A glycine sits amid the acidic and hydrophobic residues of a surface loop on the target, a bacterial reactive intermediate/imine deaminase. Having no side chain, it lets a binding partner come right up to the backbone. Variants of a nanobody against this site were ranked in turn, each made from the running best and compared with it. All structures and outcomes described here were predicted by a computational model, and none has been tested by experiment.

Target sequence: MKRSVVHTDKVPPARVPLSQAIKAGDWVFASGQLGMDPRTGRLAEGGIKPETRQVCENLRAVLEAGGASLSKVVKVTIYMVDLGELMAMNEIFSSYFPKDPPARTTFQAAGLVAGARVEIEAIATVR

Starting nanobody: EVQLLESGGGEVQPGGSLRLSCAASGFTFSDASMHWYRQAPGKQREWVSTITKRGNIDYASSVKGRFTISRDNAKNTLYLQMSSLRAEDTAVYYCAKLVIGADGRTVYFYWGQGTLVTVKP

Predicted structure:
Amino acid sequence: MKRSVVHTDKVPPARVPLSQAIKAGDWVFASGQLGMDPRTGRLAEGGIKPETRQVCENLRAVLEAGGASLSKVVKVTIYMVDLGELMAMNEIFSSYFPKDPPARTTFQAAGLVAGARVEIEAIATVR
Amino acid sequence: EVQLLESGGGEVQPGGSLRLSCAASGFTFSDASMHWYRQAPGKQREWVSTITKRGNIDYASSVKGRFTISRDNAKNTLYLQMSSLRAEDTAVYYCAKLVIGADGRTVYFYWGQGTLVTVKP
Repeated sequence: MKRSVVHTDKVPPARVPLSQAIKAGDWVFASGQLGMDPRTGRLAEGGIKPETRQVCENLRAVLEAGGASLSKVVKVTIYMVDLGELMAMNEIFSSYFPKDPPARTTFQAAGLVAGARVEIEAIATVR
Repeated sequence: EVQLLESGGGEVQPGGSLRLSCAASGFTFSDASMHWYRQAPGKQREWVSTITKRGNIDYASSVKGRFTISRDNAKNTLYLQMSSLRAEDTAVYYCAKLVIGADGRTVYFYWGQGTLVTVKP
């Protein structure tokens, strides 16, 4: 399978061995994004809603660099450290995926990098 | 058996305040994330606010800045302080314990009986 690395300076750089996304054929496989603000290098302040907003903006930037978009996402996986915050996260998520939301798995994780509350990975089509 | 008993509802003028309480029993209250929901006549029940077991607090955008959720773990009681009330806040308010199944998708609720809040036109 032929594949290419997707990269954009619009999200914080990876400090671990990963690509921001891999494009293979008509598909873009985006690595999980944390709510890291690319301007400050820190998690968005204010809790789950600002973090989710920043996650979705970071995913948008990576997907667009790969020739896709949020509206072309077919699958997300959402990792949260506290599922008690699910409905607050959903309020923000639904504003980024208002029509025909993608297939979705949501899971409680024991912890996330940098003490993040939420991480989202996505698979999108370029078509 | 999980029991949730709301109180504190009533009639209020626009701009007024009310404090709702929910007495909880039948589970370890301090280990639970607790929620307020509301249901206006003819509408679906909607999420209002959450306070998690770790103390994280979230609000629906429609009530943020006007409502304050809190809990007293020693008294097994959940609270909702409502201020700057508007006609659209008229609803039955429910205390809820939300449980998410092992699949991460199935949502179960334990509900109280509800307490009516009426904001006069």

Residues are numbered sequentially along each chain, not by an antibody scheme. At the start, the binder's H35 and T52 rested on that glycine, G84, and its I100 lay against the neighbouring L83. From the framework, W47 covered target M87 and A88, while backbone hydrogen bonds linked binder Y59 to target K49 and binder S61 to target E91.

The first variant carried D58N in CDR2, where the aspartate had touched target A88 and lain close to the negative charge of E85. The model rated it more likely to bind, and it became the running best. N58 kept the A88 contact and hydrogen-bonded to E85, and binder R54 gained a salt bridge to target D82. A neutral amide of nearly the same shape probably turned a repulsion into an attraction.

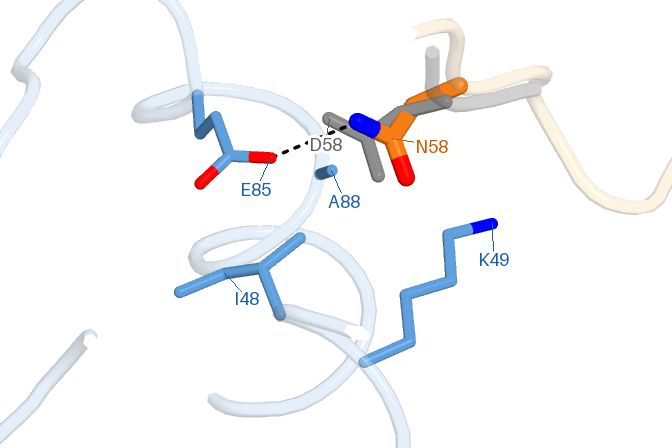
D58N beside target K49, E85 and A88, with the old side chain in gray, the new one in orange and target residues in blue. Each close-up shows one of several predicted models, with close polar atoms joined by dashes; the text goes by what most predictions agree on, which may be fewer bonds.

T52K placed a lysine in CDR2 where threonine had rested on target G84. This variant was predicted to be far less likely to bind. It had no reliable placement on the target, so the reason must be inferred: despite the acidic residues nearby, lysine may be too long for a spot so near the target backbone.

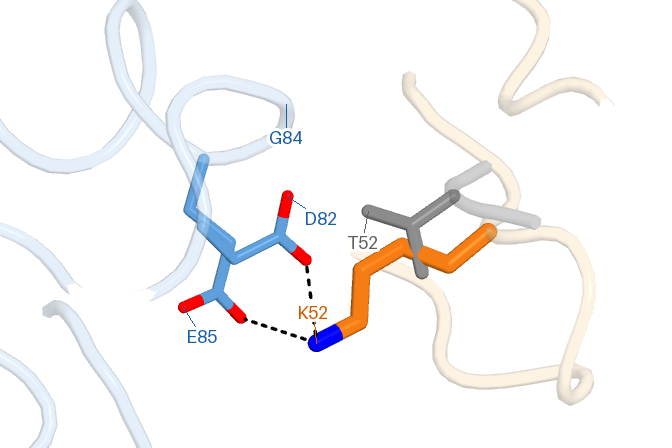
T52K with target D82, G84 and E85.

T52N exchanged the same threonine over G84 for an amide of similar size. Binding became less likely in the model. N52 formed a hydrogen bond to target D82, but the bond between binder N58 and target E85 disappeared. The new polar contact apparently did not repay what it disturbed.

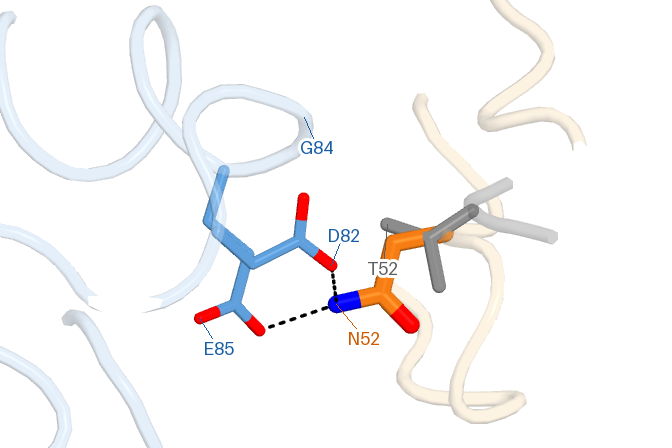
T52N near target D82, G84 and E85.

In N58R, arginine replaced the asparagine that bonded to target E85 and touched A88. The predicted chance of binding fell steeply, and the model could not dock the variant with confidence. An opposite charge might seem a natural partner for E85, but the long side chain probably did not fit where the compact amide had.

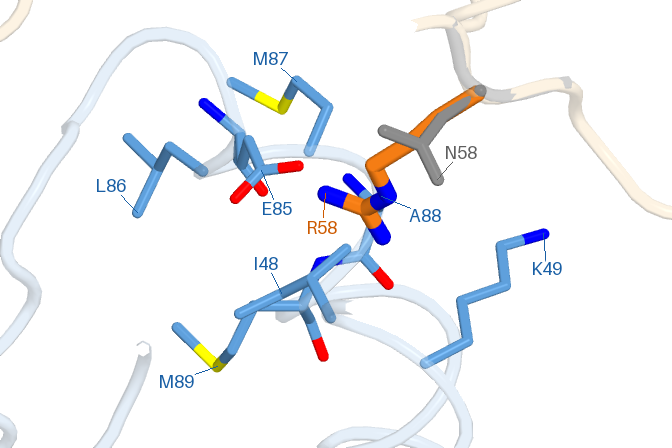
N58R laid onto the earlier design's pose, among target residues including K49, E85 and A88.

A32S/N58D altered a CDR1 alanine with no lasting target contact and returned the partner of target E85 to aspartate. By the model, the pair was less likely to bind. S32 made no lasting contact either, while D58 still touched A88 and again brought its charge near E85. That repulsion is the likelier cause, in keeping with the first variant.

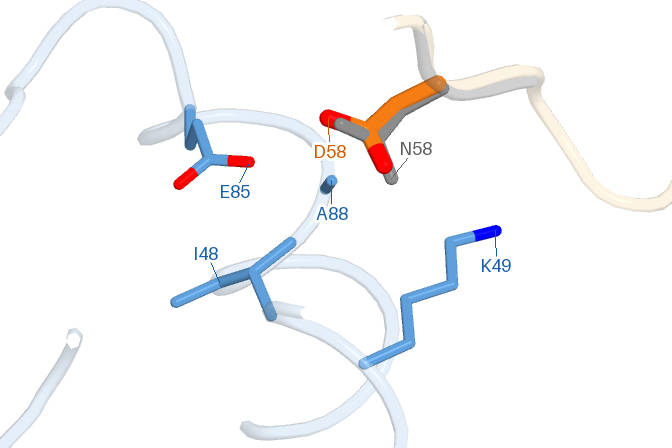
N58D with target I48, K49, E85 and A88.

T52Y/N58Y put aromatic rings in place of the threonine on target G84 and the asparagine at E85 and A88. The variant came out much less likely to bind, with no dependable structure for the complex. Crowding is plausible, although this pair alone could not show which ring was responsible.

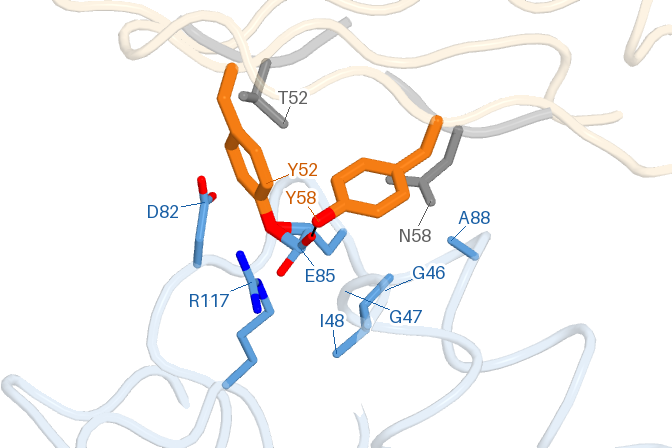
T52Y/N58Y amid target residues including D82, E85, A88 and R117.

T52Y alone changed the G84 contact and left N58 intact. The model again judged binding far less likely and found no convincing arrangement. Tyrosine at 52 was therefore enough to cause a large loss, presumably because its bulk prevented a close approach to the target loop.

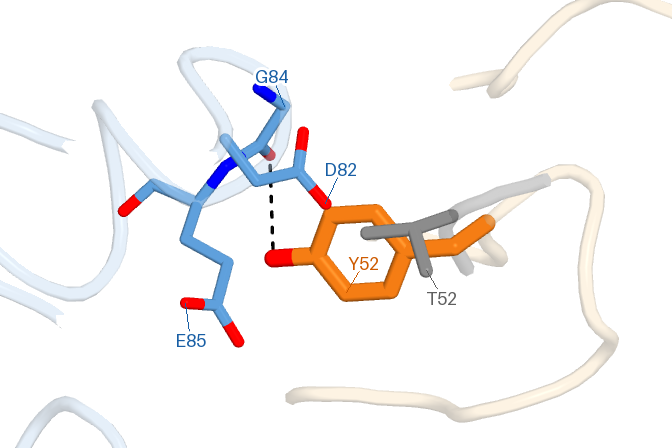
T52Y alongside target D82, G84 and E85.

With T52R/N58E, the threonine on target G84 became basic and the asparagine bonded to E85 became acidic. Predicted binding was much less likely, and the geometry was too uncertain to read. Excess length at 52 and renewed repulsion at 58 could both have contributed.

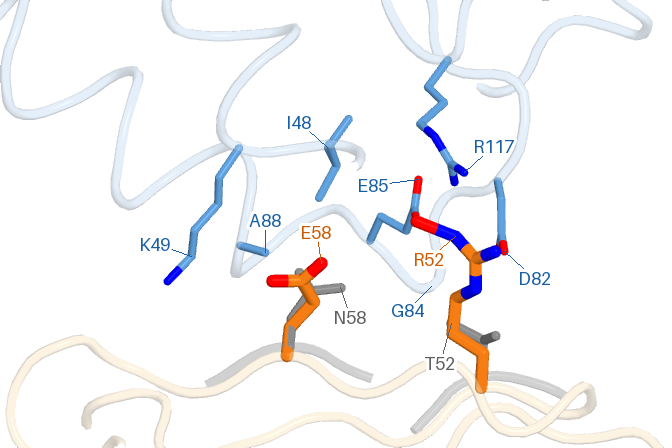
T52R/N58E with target residues including D82, G84, E85 and A88.

T52N/I100M combined the asparagine over target G84 with a change to the CDR3 isoleucine that lay on L83. The model found this variant far less likely to bind and could not settle its position. Since T52N alone had cost less, the longer, more flexible methionine probably added to the damage, at least in this combination.

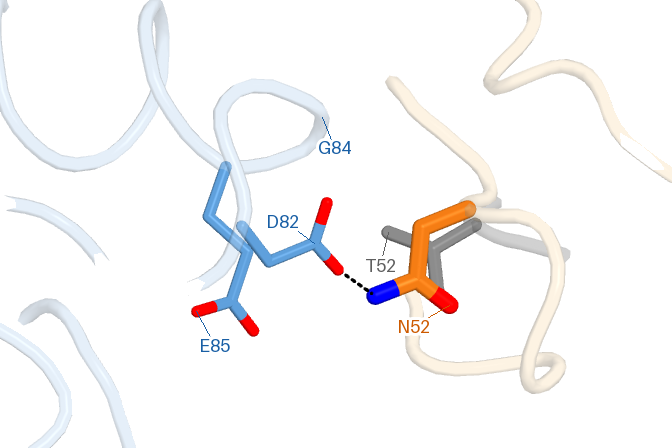
The T52N mutation of the pair, with target D82, G84 and E85.

T52E substituted an acid for the threonine on target G84. The likelihood of binding dropped sharply in the model, which offered no trustworthy complex. Glutamate is longer than threonine, and it would also be expected to meet repulsion from target D82 and E85. The running best still carried only D58N.

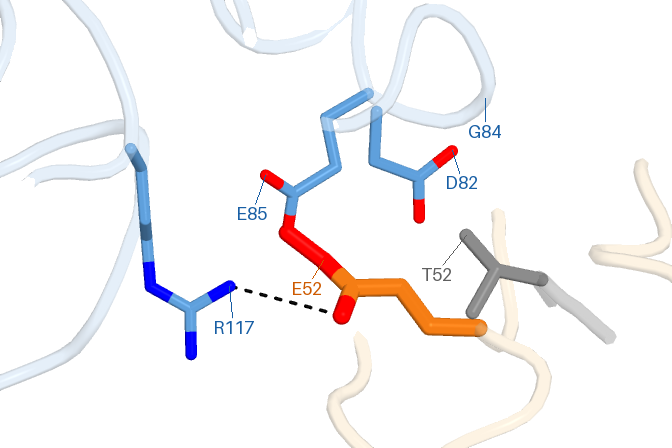
T52E near target D82, G84, E85 and R117.

G104Q added a side chain to a CDR3 glycine that had only grazed target L83, F107 and Q108. This made the nanobody more likely to bind, by the model, and the mutation joined D58N in the running best. Q104 lay against F107 and hydrogen-bonded to Q108, with a backbone-to-backbone bond to that residue as well. It seems to have fastened CDR3 to the target strand, perhaps helped by the loss of glycine's flexibility.

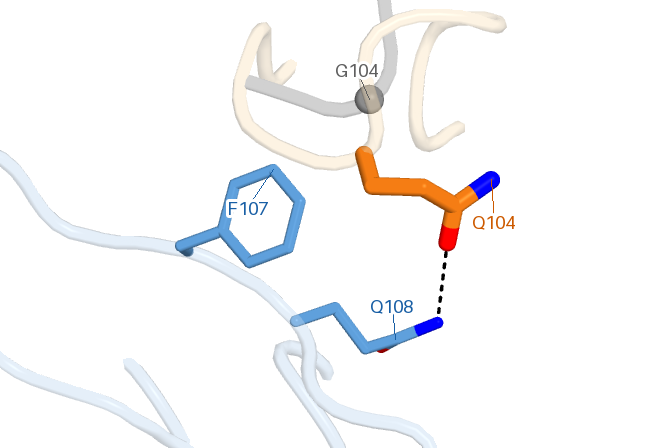
G104Q with target F107 and Q108.

N56Y enlarged a CDR2 residue in faint contact with target E85 and R117. The modelled chance of binding was essentially unchanged, and the mutation was not kept. The ring lay against target D82, E85 and R117, and binder T52 gained contact with D82. Covering charged groups costs them some hydration, which may have cancelled the benefit of extra packing.

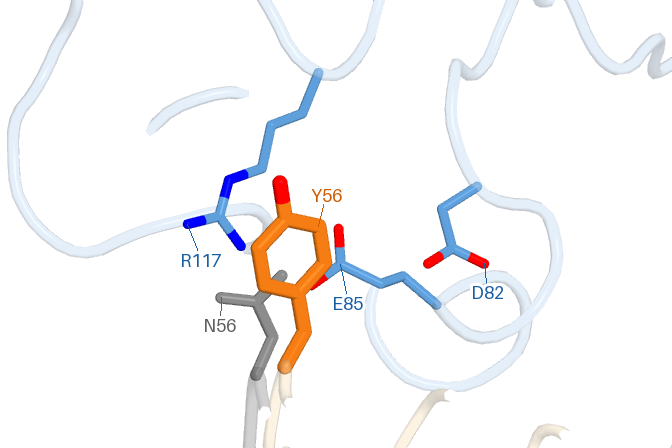
N56Y beside target D82, E85 and R117.

L98Y/D103F changed two CDR3 residues, a leucine that brushed target L83 and G84 and an aspartate that brushed F107. The prediction put this variant below the running best in likelihood of binding. Y98 hydrogen-bonded to the L83 backbone, whereas F103 found no stable partner. Binder T52 gained packing and a hydrogen bond with target D82, and binder R54 bonded to the backbone of target V81. However, H35 left target G84, and Q104 lost its F107 contact and its backbone pairing with Q108. Loosening that grip on the strand may have outweighed the gains, though neither mutation can be singled out.

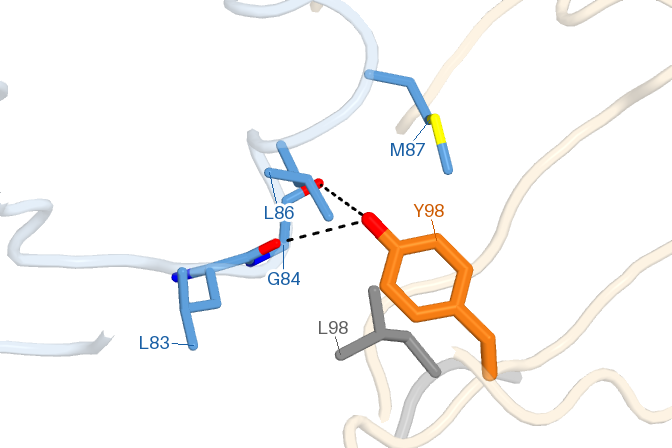
L98Y with target L83, G84, L86 and M87.

S33T/Q104T replaced a CDR1 serine at the fringe of target D82 and G84, together with the glutamine holding F107 and Q108. Binding was far less likely according to the model. T33 now sat on G84, and binder H35 no longer did. T104 kept the backbone pairing with Q108 but lost glutamine's other contacts. Threonine may be too short at 104, or its added methyl disruptive at 33.

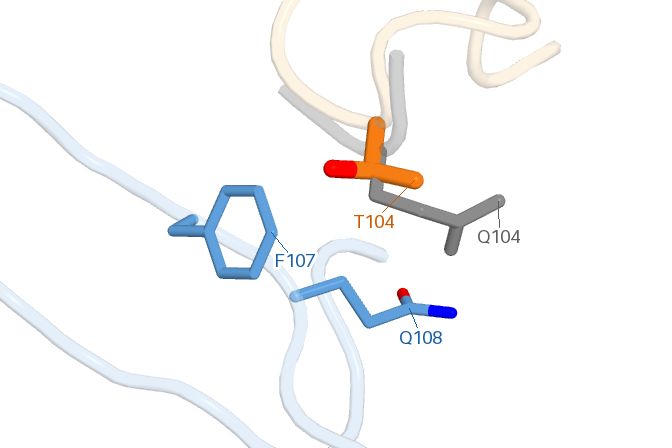
Q104T next to target F107 and Q108.

T50D/I100V put an acid at a CDR2 position that scarcely reached target G84 and trimmed the isoleucine on L83 by one carbon. The model ranked the variant more likely to bind, so both mutations entered the running best. D50 remained at the margin of G84, and V100 still lay on L83. Elsewhere, binder N56 gained packing on target E85 and a hydrogen bond to R117, and binder L98 settled onto G84 as H35 left it. This suggests a small reseating of the nanobody, but the contacts do not reveal which mutation helped, or how.

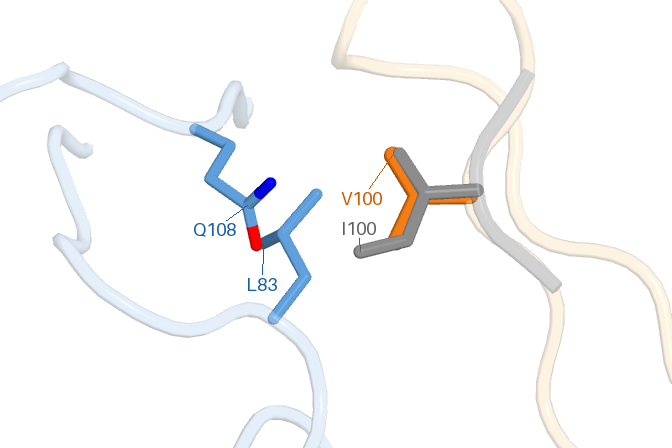
I100V with target L83 and Q108.

Y59W enlarged the CDR2 aromatic residue joined to target K49 by a backbone hydrogen bond. The variant was about as likely to bind in the model, and tyrosine stayed. W59 preserved the bond, as might be expected of a main-chain interaction. Binder T52 shifted from target G84 to E85 and N56 lost its hold on E85 and R117, with no evident net effect.

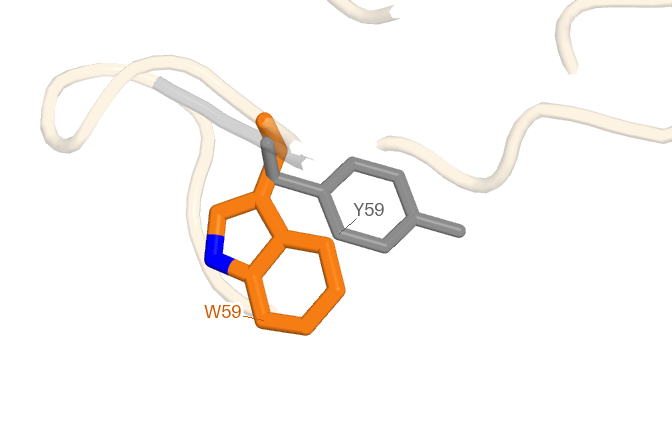
Y59W, with no target residue near enough to be drawn.

L98K introduced a charge where the binder's leucine now rested on target L83 and G84. The model made binding much less likely and gave no credible docking. Burying an ammonium group against a leucine and a glycine would probably be costly, and L98 was retained.

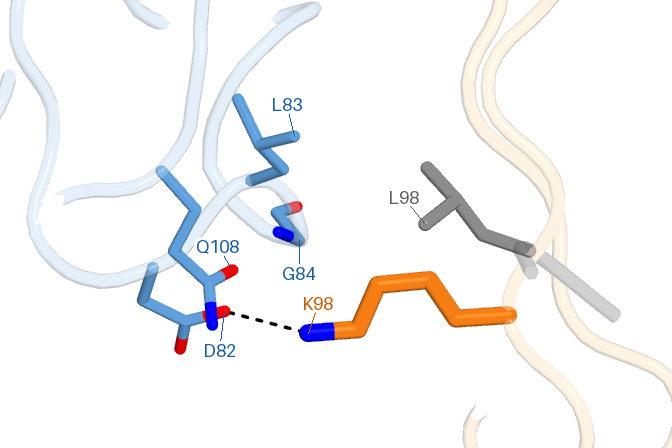
L98K among target D82, L83, G84 and Q108.

N56H replaced the asparagine that lay on target E85 and bonded to R117. The predicted likelihood of binding hardly moved, leaving the running best as it was. H56 kept a hydrogen bond to R117 and packed against that arginine instead of E85, apparently an even exchange.

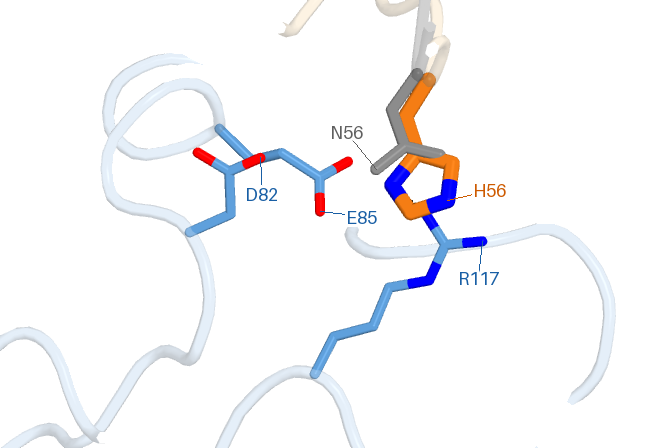
N56H with target D82, E85 and R117.

The best design overall carried T50D/D58N/I100V/G104Q and was, by the model, far more likely to bind than the start, with a confidently predicted interface.

Its sequence: EVQLLESGGGEVQPGGSLRLSCAASGFTFSDASMHWYRQAPGKQREWVSDITKRGNINYASSVKGRFTISRDNAKNTLYLQMSSLRAEDTAVYYCAKLVVGADQRTVYFYWGQGTLVTVKP

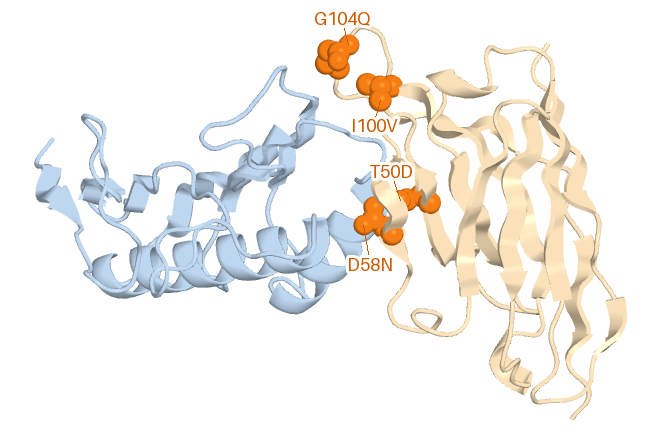
The whole final complex, with the target in pale blue, the binder in pale orange and the side chains that differ from the start as orange spheres.

For this target, the predictions favor a binder that fits closely around G84. Threonine at binder position 52 touched that glycine and hydrogen-bonded to D82 in the final complex, and every variant that replaced it fared worse. The acidic side of the site suited a neutral amide at 58 facing target E85 and an arginine at 54 pairing with D82. The hydrophobic side was met by nonpolar side chains: binder L98 and V100 on target L83, V107 on L86, and W47 on M87 and A88. Valine at 100 was favored together with aspartate at 50, and their separate worth is unknown.

At the target strand, the predictions favor glutamine at binder position 104, bonding to Q108 while the neighbouring R105 covers target F107. Binder positions 59 and 61 supply backbone hydrogen bonds to target K49 and E91. There is some freedom at 59, which accepted tryptophan, and at 56, which accepted tyrosine or histidine. The changes to avoid, by the model, are long, bulky or charged side chains at 52, an acid or an arginine at 58, and a lysine at 98.